# A nanobody against ribulose-phosphate 3-epimerase

Ribulose-phosphate 3-epimerase is an enzyme of the pentose phosphate pathway. The site on it takes in the chain's N-terminus, nearby loops and strands, and the C-terminal tail.

Target sequence: MPHILAPSLLSADFAELRTAVELIEEGLAGWHHLDVMDGVFVPNISFGLPVIKAIRKYAKKPFDVHLMIVRPDQYIGAFRDAGADHLTVHYEACPHLHRSIQAIKAAGMKAGVALNPHTPVAHLEDVLADIDVVCLMSVNPGFGGQAFIERTYAKITALKALREKTGSKALIEIDGGVGMNNAKQLVDAGADVLVAGNSVFGAKEPRRAMEELAGLG

Starting nanobody: EVQLQASGGGFVQPGGSLRLSCAASGSTSNIYAMGWFRQAPGKEREFVSAIYTNRSGKSYYADSVKGRFTISRDNSKNTVYLQMNSLRAEDTATYYCAPFPYYAPRDRYDYWGQGTQVTVSS

In silico complex, binder last:
């Protein structure tokens, strides 16, 4: 089974979002990755509910929504209504993480949990069986185009072991600094989903970049 | 769910041609493309080609095979073909067909099957 490529719209031209969505729909990619930032959890503001709702109609592929926001629980229903298929909240933003996971699933979405670079995967042990996607941040969240954090490989290994120990079905998603120089090593280490922003939308030929990143193997 | 059966491998001389088939059975609602990967002994598995199954039939190729290989589909038979022309010794490998799913299962190994051997040699 090939890994899933999830191009990140954060690196797209926001004035041409329909074009970016259609590029992903026509490309060798599985998911749209949508980074929502509130300026409080991370030092940047991106886009949110009205933008996601507006672009939903141009996409048949899943919307993989990543919330880099404080107090995300109050927005779970709203993101489902806007068209999210997966909703990922940060461990660091959810003091009642088990409740947050259950609320996401009750709203009819796949539940994701993201970990900042400093957060050990061991913190997920008692909820990992309830999680559909674990997103390992391989950069500090809040900006595209950052350099990949090498500690991520050890976190993938630890998460694979924890997944086996707990009988979890969670996919391992890597977000940050992913490109052709590390994508194959990430997949070989056990990544199921690669989030790529600048490596796709900043490439001379974005469609070819998607082919190369999706066609590893 | 989906079951993929690769066939059509064999022995061929350099410059020759082979046509591989990948027949799909079971549910295909979770896939947006089907493709070919290959693995030579002692080497890592690599992407060869893919084709959309649900829309325009857009095709994708690795640089090493562009211009020599053509992927196509027959939706009436749920079958994808790889026409391999101008074969070279470096094309020798086991060829696997695989789905490109919307939602990957945790254990991806179950979808690769046995593959079909292609040997290019004088």
């Amino acid at each position: 089974m090939p890994h899933i490529l999830a191009p990140s719209l954060l690196s797209a031209d926001f004035a041409e979002l329909r074009t970016a969505v259609e590029l992903i729909e026509e490309g060798l990619a599985g998911w749209h990755h949508l980074d929502v930032m509130d300026g409080v959890f991370v030092p940047n503001i991106s886009f949110g509910l009205p933008v996601i709702k507006a672009i939903r109609k141009y996409a048949k592929k899943p919307f993989d929504v990543h919330l880099m926001i404080v107090r995300p629980d109050q927005y779970i229903g709203a993101f489902r209504d806007a068209g999210a298929d997966h909703l990922t909240v940060h461990y660091e933003a959810c003091p009642h993480l088990h409740r947050s996971i259950q609320a996401i699933k009750a709203a009819g979405m796949k539940a994701g949990v993201a970990l900042n670079p400093h957060t050990p995967v061991a913190h997920l042990e008692d909820v990992l069986a309830d999680i559909d996607v674990v997103c390992l941040m391989s950069v500090n969240p809040g900006f595209g185009g950052q350099a990949f954090i090498e500690r991520t490989y050890a976190k993938i290994t630890a998460l694979k072991a924890l997944r086996e120990k707990t009988g979890s079905k969670a996919l391992i998603e890597i977000d940050g600094g992913v490109g052709m120089n590390n994508a194959k090593q990430l997949v070989d280490a056990g990544a199921d989903v690669l989030v790529a922003g600048n490596s796709v939308f900043g490439a001379k030929e974005p469609r070819r970049a998607m082919e190369e990143l999706a066609g590893l193997g | 769910e989906v079951q993929l059966q690769a066939s059509g491998g064999g022995f061929v001389q350099p410059g020759g041609s082979l046509r591989l088939s990948c027949a799909a059975s079971g549910s295909t609602s979770n896939i947006y493309a089907m493709g070919w990967f290959r693995q030579a002994p002692g080497k890592e598995r690599e992407f060869v080609s893919a084709i959309y199954t649900n829309r325009s039939g857009k095709s994708y190729y690795a640089d090493s095979v562009k211009g020599r290989f053509t992927i196509s589909r027959d939706n009436s038979k749920n079958t994808v073909y790889l026409q391999m022309n101008s074969l070279r010794a470096e094309d020798t490998a086991t060829y696997y067909c695989a789905p490109f799913p919307y939602y990957a299962p945790r254990d991806r190994y179950d979808y690769w099957g046995q593959g079909t051997q292609v040997t290019v040699s004088s």

All structures and outcomes here are computed predictions, unverified by experiment. Residues are numbered sequentially along each chain, without an antibody numbering scheme. Every edit is in the binder, and each mutant is built on and compared with the best design so far.

## CDR1 and CDR3

The edit p.Tyr32Thr shrinks a CDR1 residue that rests against target Leu28, Ala29, Gly30 and Lys61 and hydrogen-bonds to the backbone there. Briefly: p.Tyr32Thr and binding?

Prediction: it impairs it. The mutant has no reliable pose, so its contacts cannot be read. Threonine may be too short to cover this loop. Tyr32 stays.

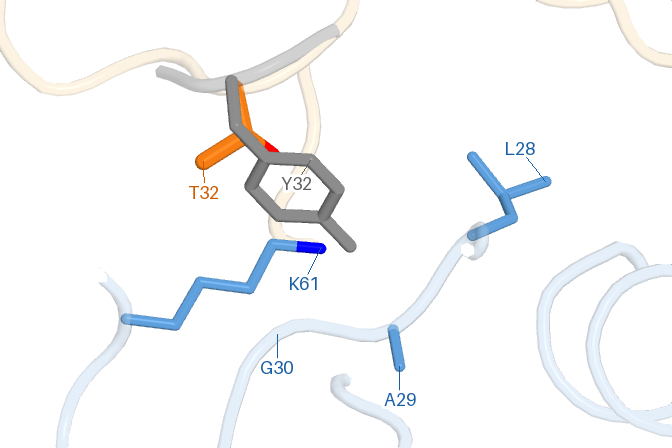
The p.Tyr32Thr mutant laid onto the earlier pose, with the old side chain gray, the new one orange, and target Leu28, Ala29, Gly30 and Lys61 blue. These views use one predicted model apiece and draw its polar contacts as dashes; the text goes by what most predictions agree on, which may be fewer bonds.

In CDR3, Ala104 only grazes target Met1, Ile4 and Leu171. What's the verdict on p.Ala104Pro?

Prediction: very favourable, with much stronger binding. Pro104 settles against Ile4 and Leu171, while binder Arg108 gains contact with target His3 and hydrogen bonds to the backbone of Met1 and Ala191. Proline probably suits this nonpolar patch and may also help shape the loop. The edit is carried forward.

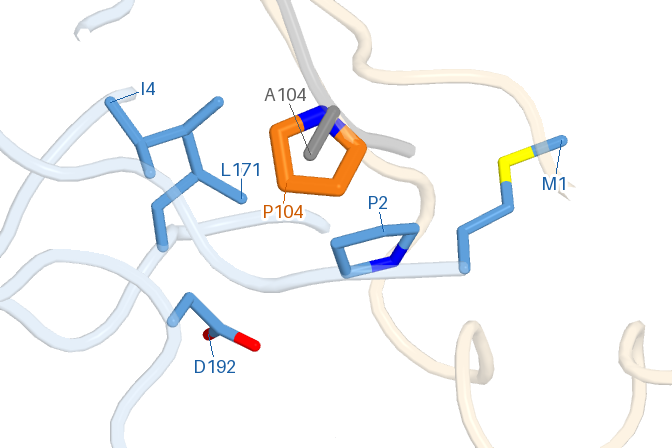
The edit p.Ala104Pro beside target Met1, Pro2, Ile4, Leu171 and Asp192.

Earlier in CDR3, Pro99 lies against target Met1. Is the p.Pro99Ala mutant worse at binding than the best design so far?

Prediction: yes, far worse. No dependable pose emerges. Proline restricts the backbone, so its ring may hold CDR3 in shape as well as touching Met1. Pro99 stays.

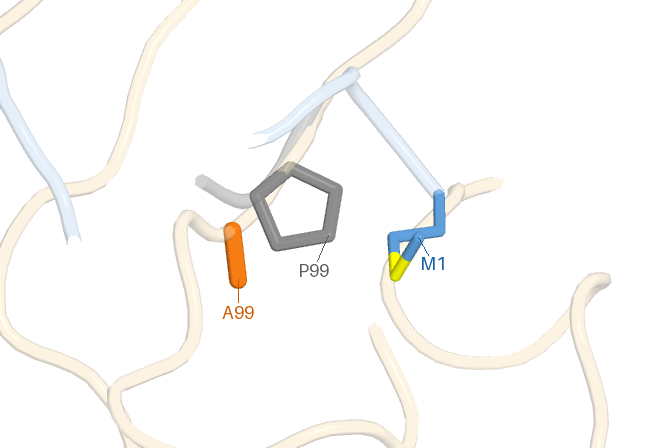
The edit p.Pro99Ala beside target Met1.

## CDR2, with positions in CDR3

Tyr52 in CDR2 hydrogen-bonds to target Lys61 and the backbone of Glu25. Could p.Tyr52Lys weaken the interaction?

Prediction: unlikely; it should stay similar. Lys52 bonds to the backbone of Glu25 and Glu26 and leans on Glu26, but brings its positive charge near Lys61. Gains and costs may cancel, and the edit is not kept.

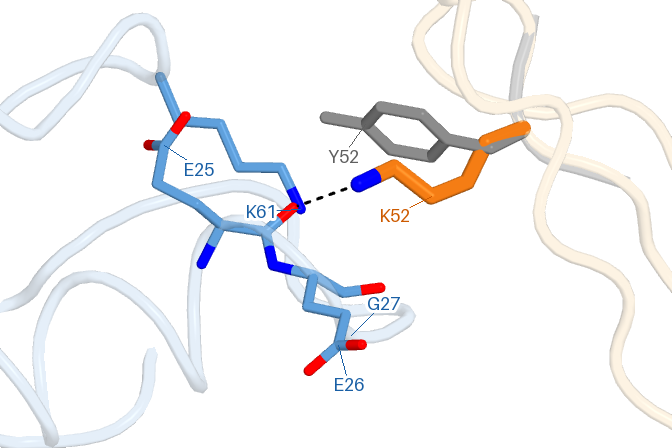
The edit p.Tyr52Lys among target Glu25, Glu26, Gly27 and Lys61.

The edit p.Tyr52Phe removes the hydroxyl from that same tyrosine. It comes with p.Pro101Val, at a CDR3 position touching target Met1. Will the target be bound less tightly after this pair?

Prediction: no, more tightly. Phe52 gives up the hydrogen bonds and lies along target Glu26, Gly27 and Leu28, while Val101 keeps the Met1 contact. Closer ring packing may help, but neither edit can be credited alone. Both are carried forward.

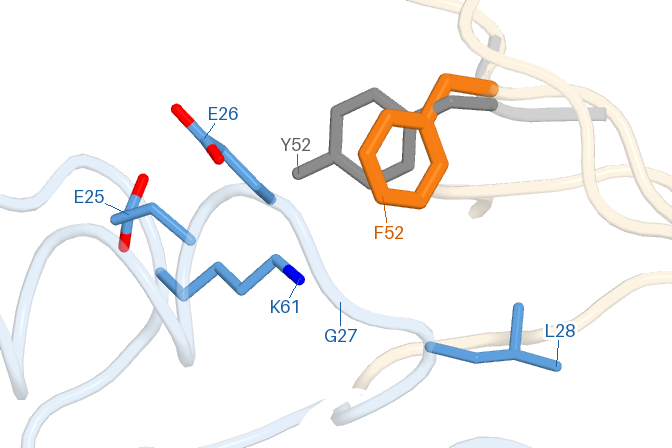
The edit p.Tyr52Phe beside target Glu25, Glu26, Gly27, Leu28 and Lys61.

Neither Arg55 in CDR2 nor Tyr109 in CDR3 touches the target consistently. Does the mutant with p.Arg55Pro and p.Tyr109Ser bind less well than the best design so far?

Prediction: no, it binds better. The new residues make no lasting contact either. Binder Arg108 picks up target Pro2 and binder Tyr102 loses Gly30, which hardly explains the gain. An effect on loop shape is possible. Both edits are kept.

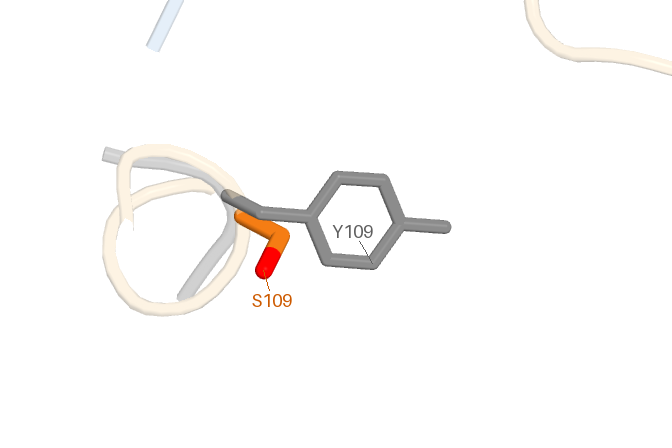
The edit p.Tyr109Ser, with no target residue close enough to draw.

## Around the target's N-terminus and Gly30 loop

The edit p.Pro99Phe puts a large aromatic group where the binder's proline meets target Met1. Briefly: p.Pro99Phe and binding?

Prediction: it impairs it severely. Phe99 only brushes Met1 and Pro2, and binder Arg108 loses its main-chain hydrogen bond with Met1. With both a smaller and a larger residue faring poorly, proline's backbone geometry looks like the important feature. Pro99 stays.

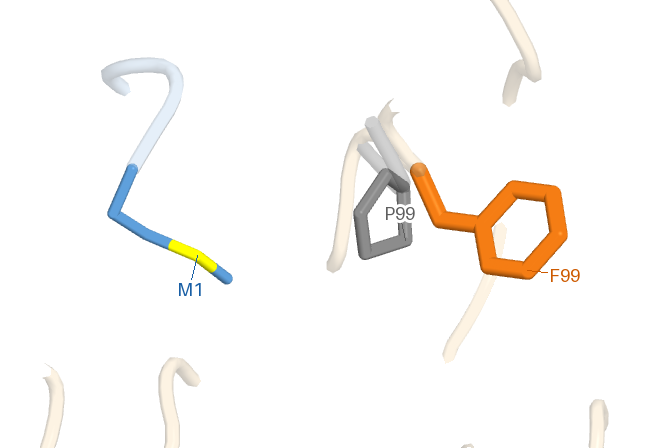
The edit p.Pro99Phe next to target Met1.

Binder Tyr32 now covers target Ala29 and Gly30, bonding to the Gly30 backbone, and Val101 touches Met1. What's the verdict on p.Tyr32Arg with p.Val101Ile?

Prediction: unfavourable, with weaker binding. The nanobody adopts a different pose, in which Arg32 meets target Leu28 and Ile101 has no consistent partner. Either edit could have unsettled the fit, and neither is kept.

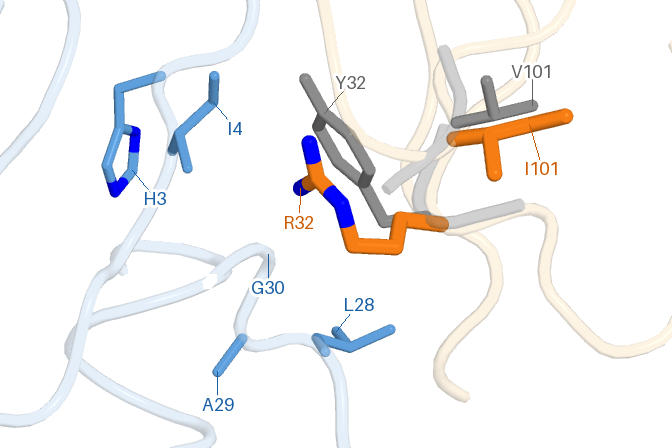
The edits p.Tyr32Arg and p.Val101Ile, with the old binder laid onto the new pose near target His3, Ile4, Leu28, Ala29 and Gly30.

Arg108 in CDR3 lies along target Met1, Pro2 and His3, hydrogen-bonds to the backbone of Met1 and Ala191, and forms a salt bridge with Asp192. Here p.Arg108Lys joins p.Tyr32Phe, which removes the hydroxyl from the ring over target Ala29 and Gly30. Is this mutant worse at binding than the best design so far?

Prediction: yes, it is worse. Phe32 touches target Leu28 through Gly30 but lacks the hydrogen bond, and Lys108 retains only the salt bridge. Lysine keeps the charge without arginine's broad hydrogen-bonding group, a plausible cost, though either edit may contribute. Both are dropped.

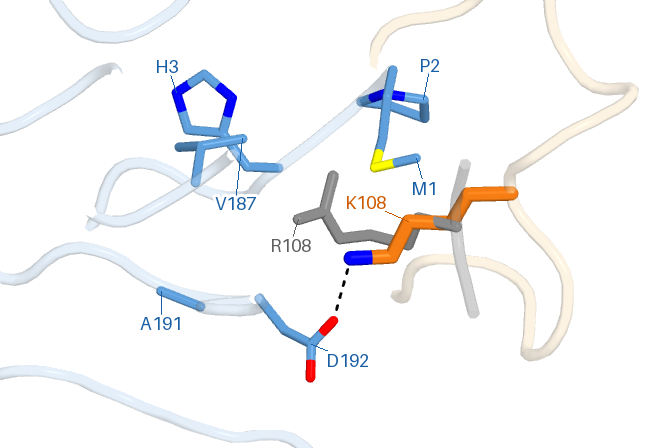
The edit p.Arg108Lys among target Met1, Pro2, His3, Val187, Ala191 and Asp192.

Alone, p.Arg108Met puts an uncharged chain in place of the arginine linking target Met1, Ala191 and Asp192. Could it weaken the interaction?

Prediction: yes, it likely weakens it. Met108 merely rests against Asp192, with the salt bridge and hydrogen bonds gone. Together with the lysine mutant, this suggests the position needs both charge and hydrogen-bond donors. Arg108 stays.

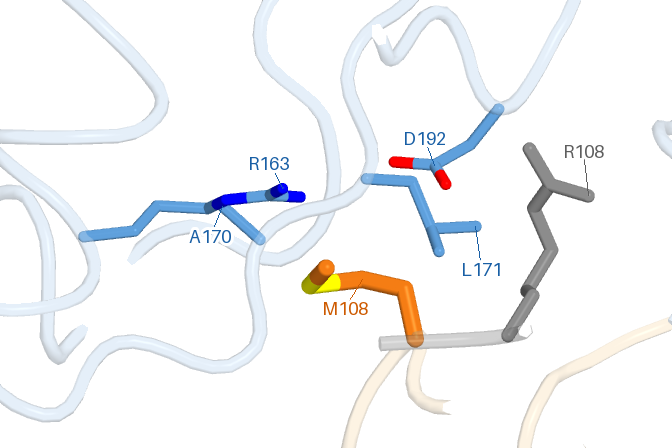
The edit p.Arg108Met, with the old binder laid onto the new pose near target Arg163, Ala170, Leu171 and Asp192.

## The middle of CDR3 and the loops beside it

Binder Tyr103 sits against target Trp31, His86 and Lys110, and hydrogen-bonds to His86. Will the target be bound less tightly after p.Tyr103Leu?

Prediction: yes, much less tightly. Leu103 makes only glancing contact with target Lys110 and Leu171. It probably lacks both the flat surface and the polar tip this spot favours. Tyr103 stays.

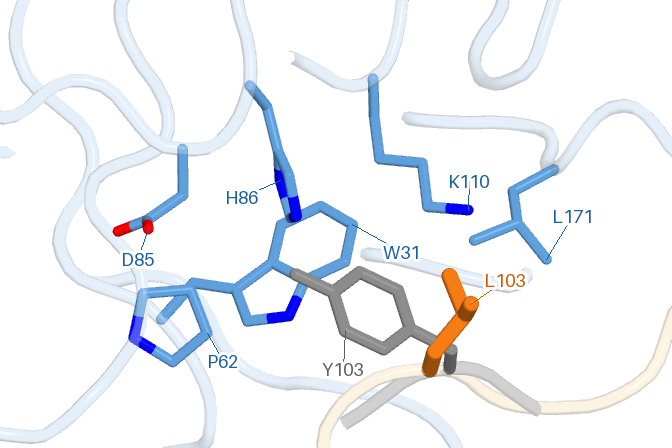
The edit p.Tyr103Leu among target Trp31, Pro62, Asp85, His86, Lys110 and Leu171.

Ala33 in CDR1 skims target Leu28, and Pro104 rests on Ile4 and Leu171. Does the mutant with p.Ala33Gly and p.Pro104Lys bind less well than the best design so far?

Prediction: yes, far less well. Gly33 has no stable contact. Lys104 reaches Met1 and forms a salt bridge with Asp192 but leaves Ile4, and binder Arg106 loses its bonds to target Arg163, Glu164 and Ser168. A charge may suit the nonpolar patch poorly, or glycine may loosen CDR1. Neither edit is kept.

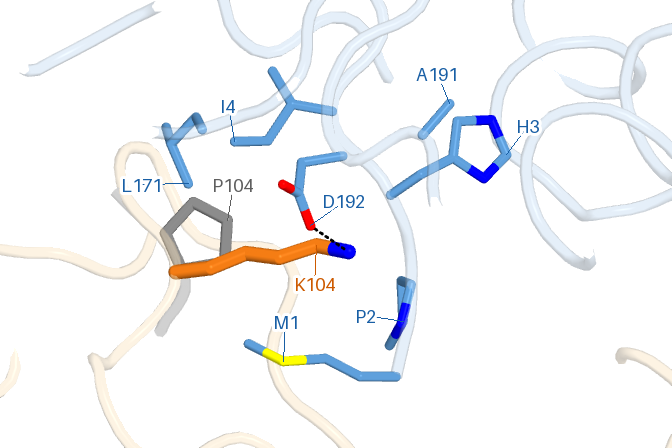
The edit p.Pro104Lys near target Met1, Ile4, Leu171 and Asp192.

Binder Tyr102 leans on target Lys61 and Pro62, with a backbone hydrogen bond to Trp31. Briefly: p.Tyr102Thr and binding?

Prediction: it impairs it. Thr102 keeps that bond and touches Gly30 and Pro62, but no longer Lys61. Binder Arg106 also loses its links to target Arg163 and Glu164. The larger ring may help seat the whole loop, and Tyr102 stays.

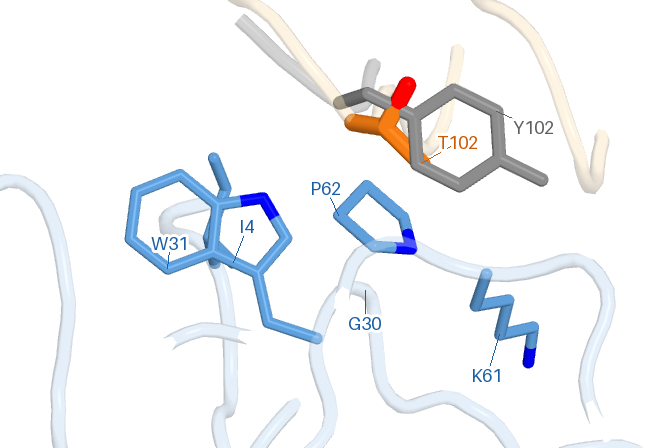
The edit p.Tyr102Thr beside target Ile4, Gly30, Trp31, Lys61 and Pro62.

Binder Pro99 touches target Met1, and its neighbour Phe100 spans Pro2 and Leu28. What's the verdict on p.Pro99Ile with p.Phe100Leu?

Prediction: very unfavourable, with much weaker binding. Ile99 scarcely reaches Pro2, and Leu100 keeps Pro2 but loses Leu28. In the framework, Phe37 parts from target Gly215 and Gly217, and Phe47 from Leu28. Losing Pro99 could be enough, given the earlier mutants, so the cost of Leu100 is unknown. Both edits are dropped.

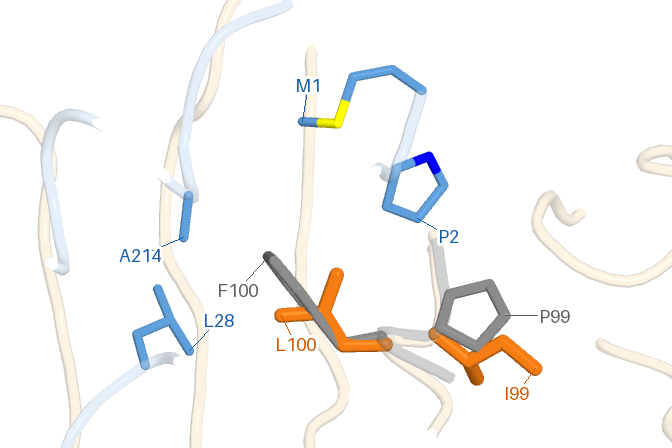
The edits p.Pro99Ile and p.Phe100Leu near target Met1, Pro2, Leu28 and Ala214.

Binder Phe52 lines target Glu26 through Leu28, while Pro104 contacts Ile4 and Leu171. Is the mutant with p.Phe52Gly and p.Pro104Leu worse at binding than the best design so far?

Prediction: no, it is about equivalent. Gly52 loses its hold on the target, while Leu104 keeps Ile4 and Leu171 and adds Met1 and Asp192. Extra packing might offset the missing ring, or both positions may simply tolerate these residues. The pair is not kept.

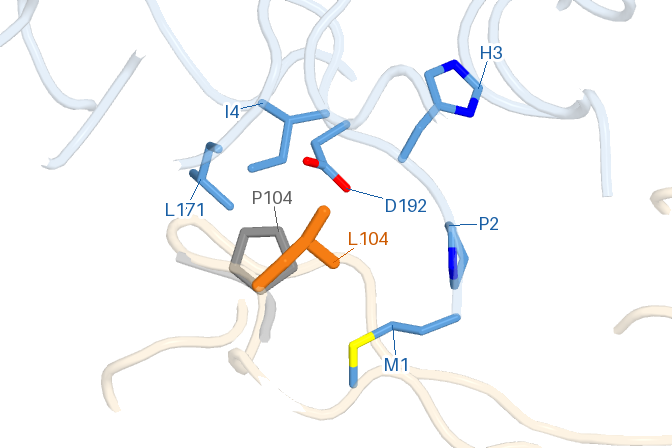
The edit p.Pro104Leu near target Met1, Ile4, Leu171 and Asp192.

## The whole interface

The best design overall carries p.Tyr52Phe, p.Arg55Pro, p.Pro101Val, p.Ala104Pro and p.Tyr109Ser. It is predicted to bind far better than the starting nanobody, with a confidently modelled interface.

Final nanobody: EVQLQASGGGFVQPGGSLRLSCAASGSTSNIYAMGWFRQAPGKEREFVSAIFTNPSGKSYYADSVKGRFTISRDNSKNTVYLQMNSLRAEDTATYYCAPFVYYPPRDRSDYWGQGTQVTVSS

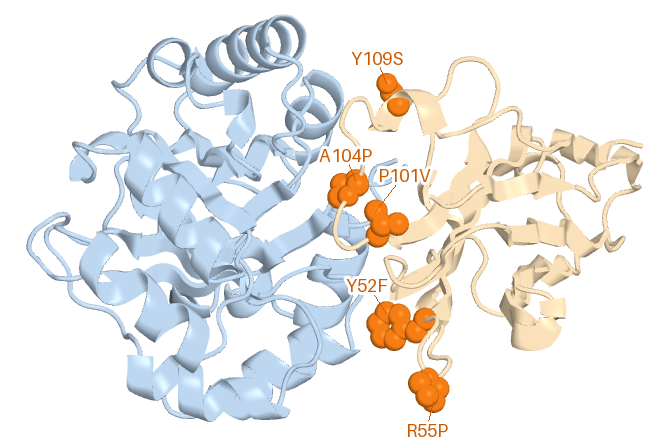
The final complex, with the target pale blue, the binder pale orange and the side chains that differ from the start as orange spheres.

The predictions favour a binder whose CDR3 wraps the target's N-terminus. That means proline at 99 against Met1, a nonpolar residue at 104 against Ile4 and Leu171 (proline has the clearest support), and arginine at 108 linking Met1, Ala191 and Asp192. They also favour tyrosines at 103 by target Trp31 and His86, at 102 by Lys61 and Pro62, and at 32 over Ala29 and Gly30. Binder Phe100 and framework Phe37, Phe47 and Trp112 add aromatic cover around target Pro2, Leu28 and the C-terminal tail, though none is changed alone. Position 52 appears more forgiving.

On this computed evidence, avoid replacing binder Pro99, swapping those tyrosines for smaller side chains, or giving up Arg108. Be wary of a charge at 104 too, although it appears only alongside another edit.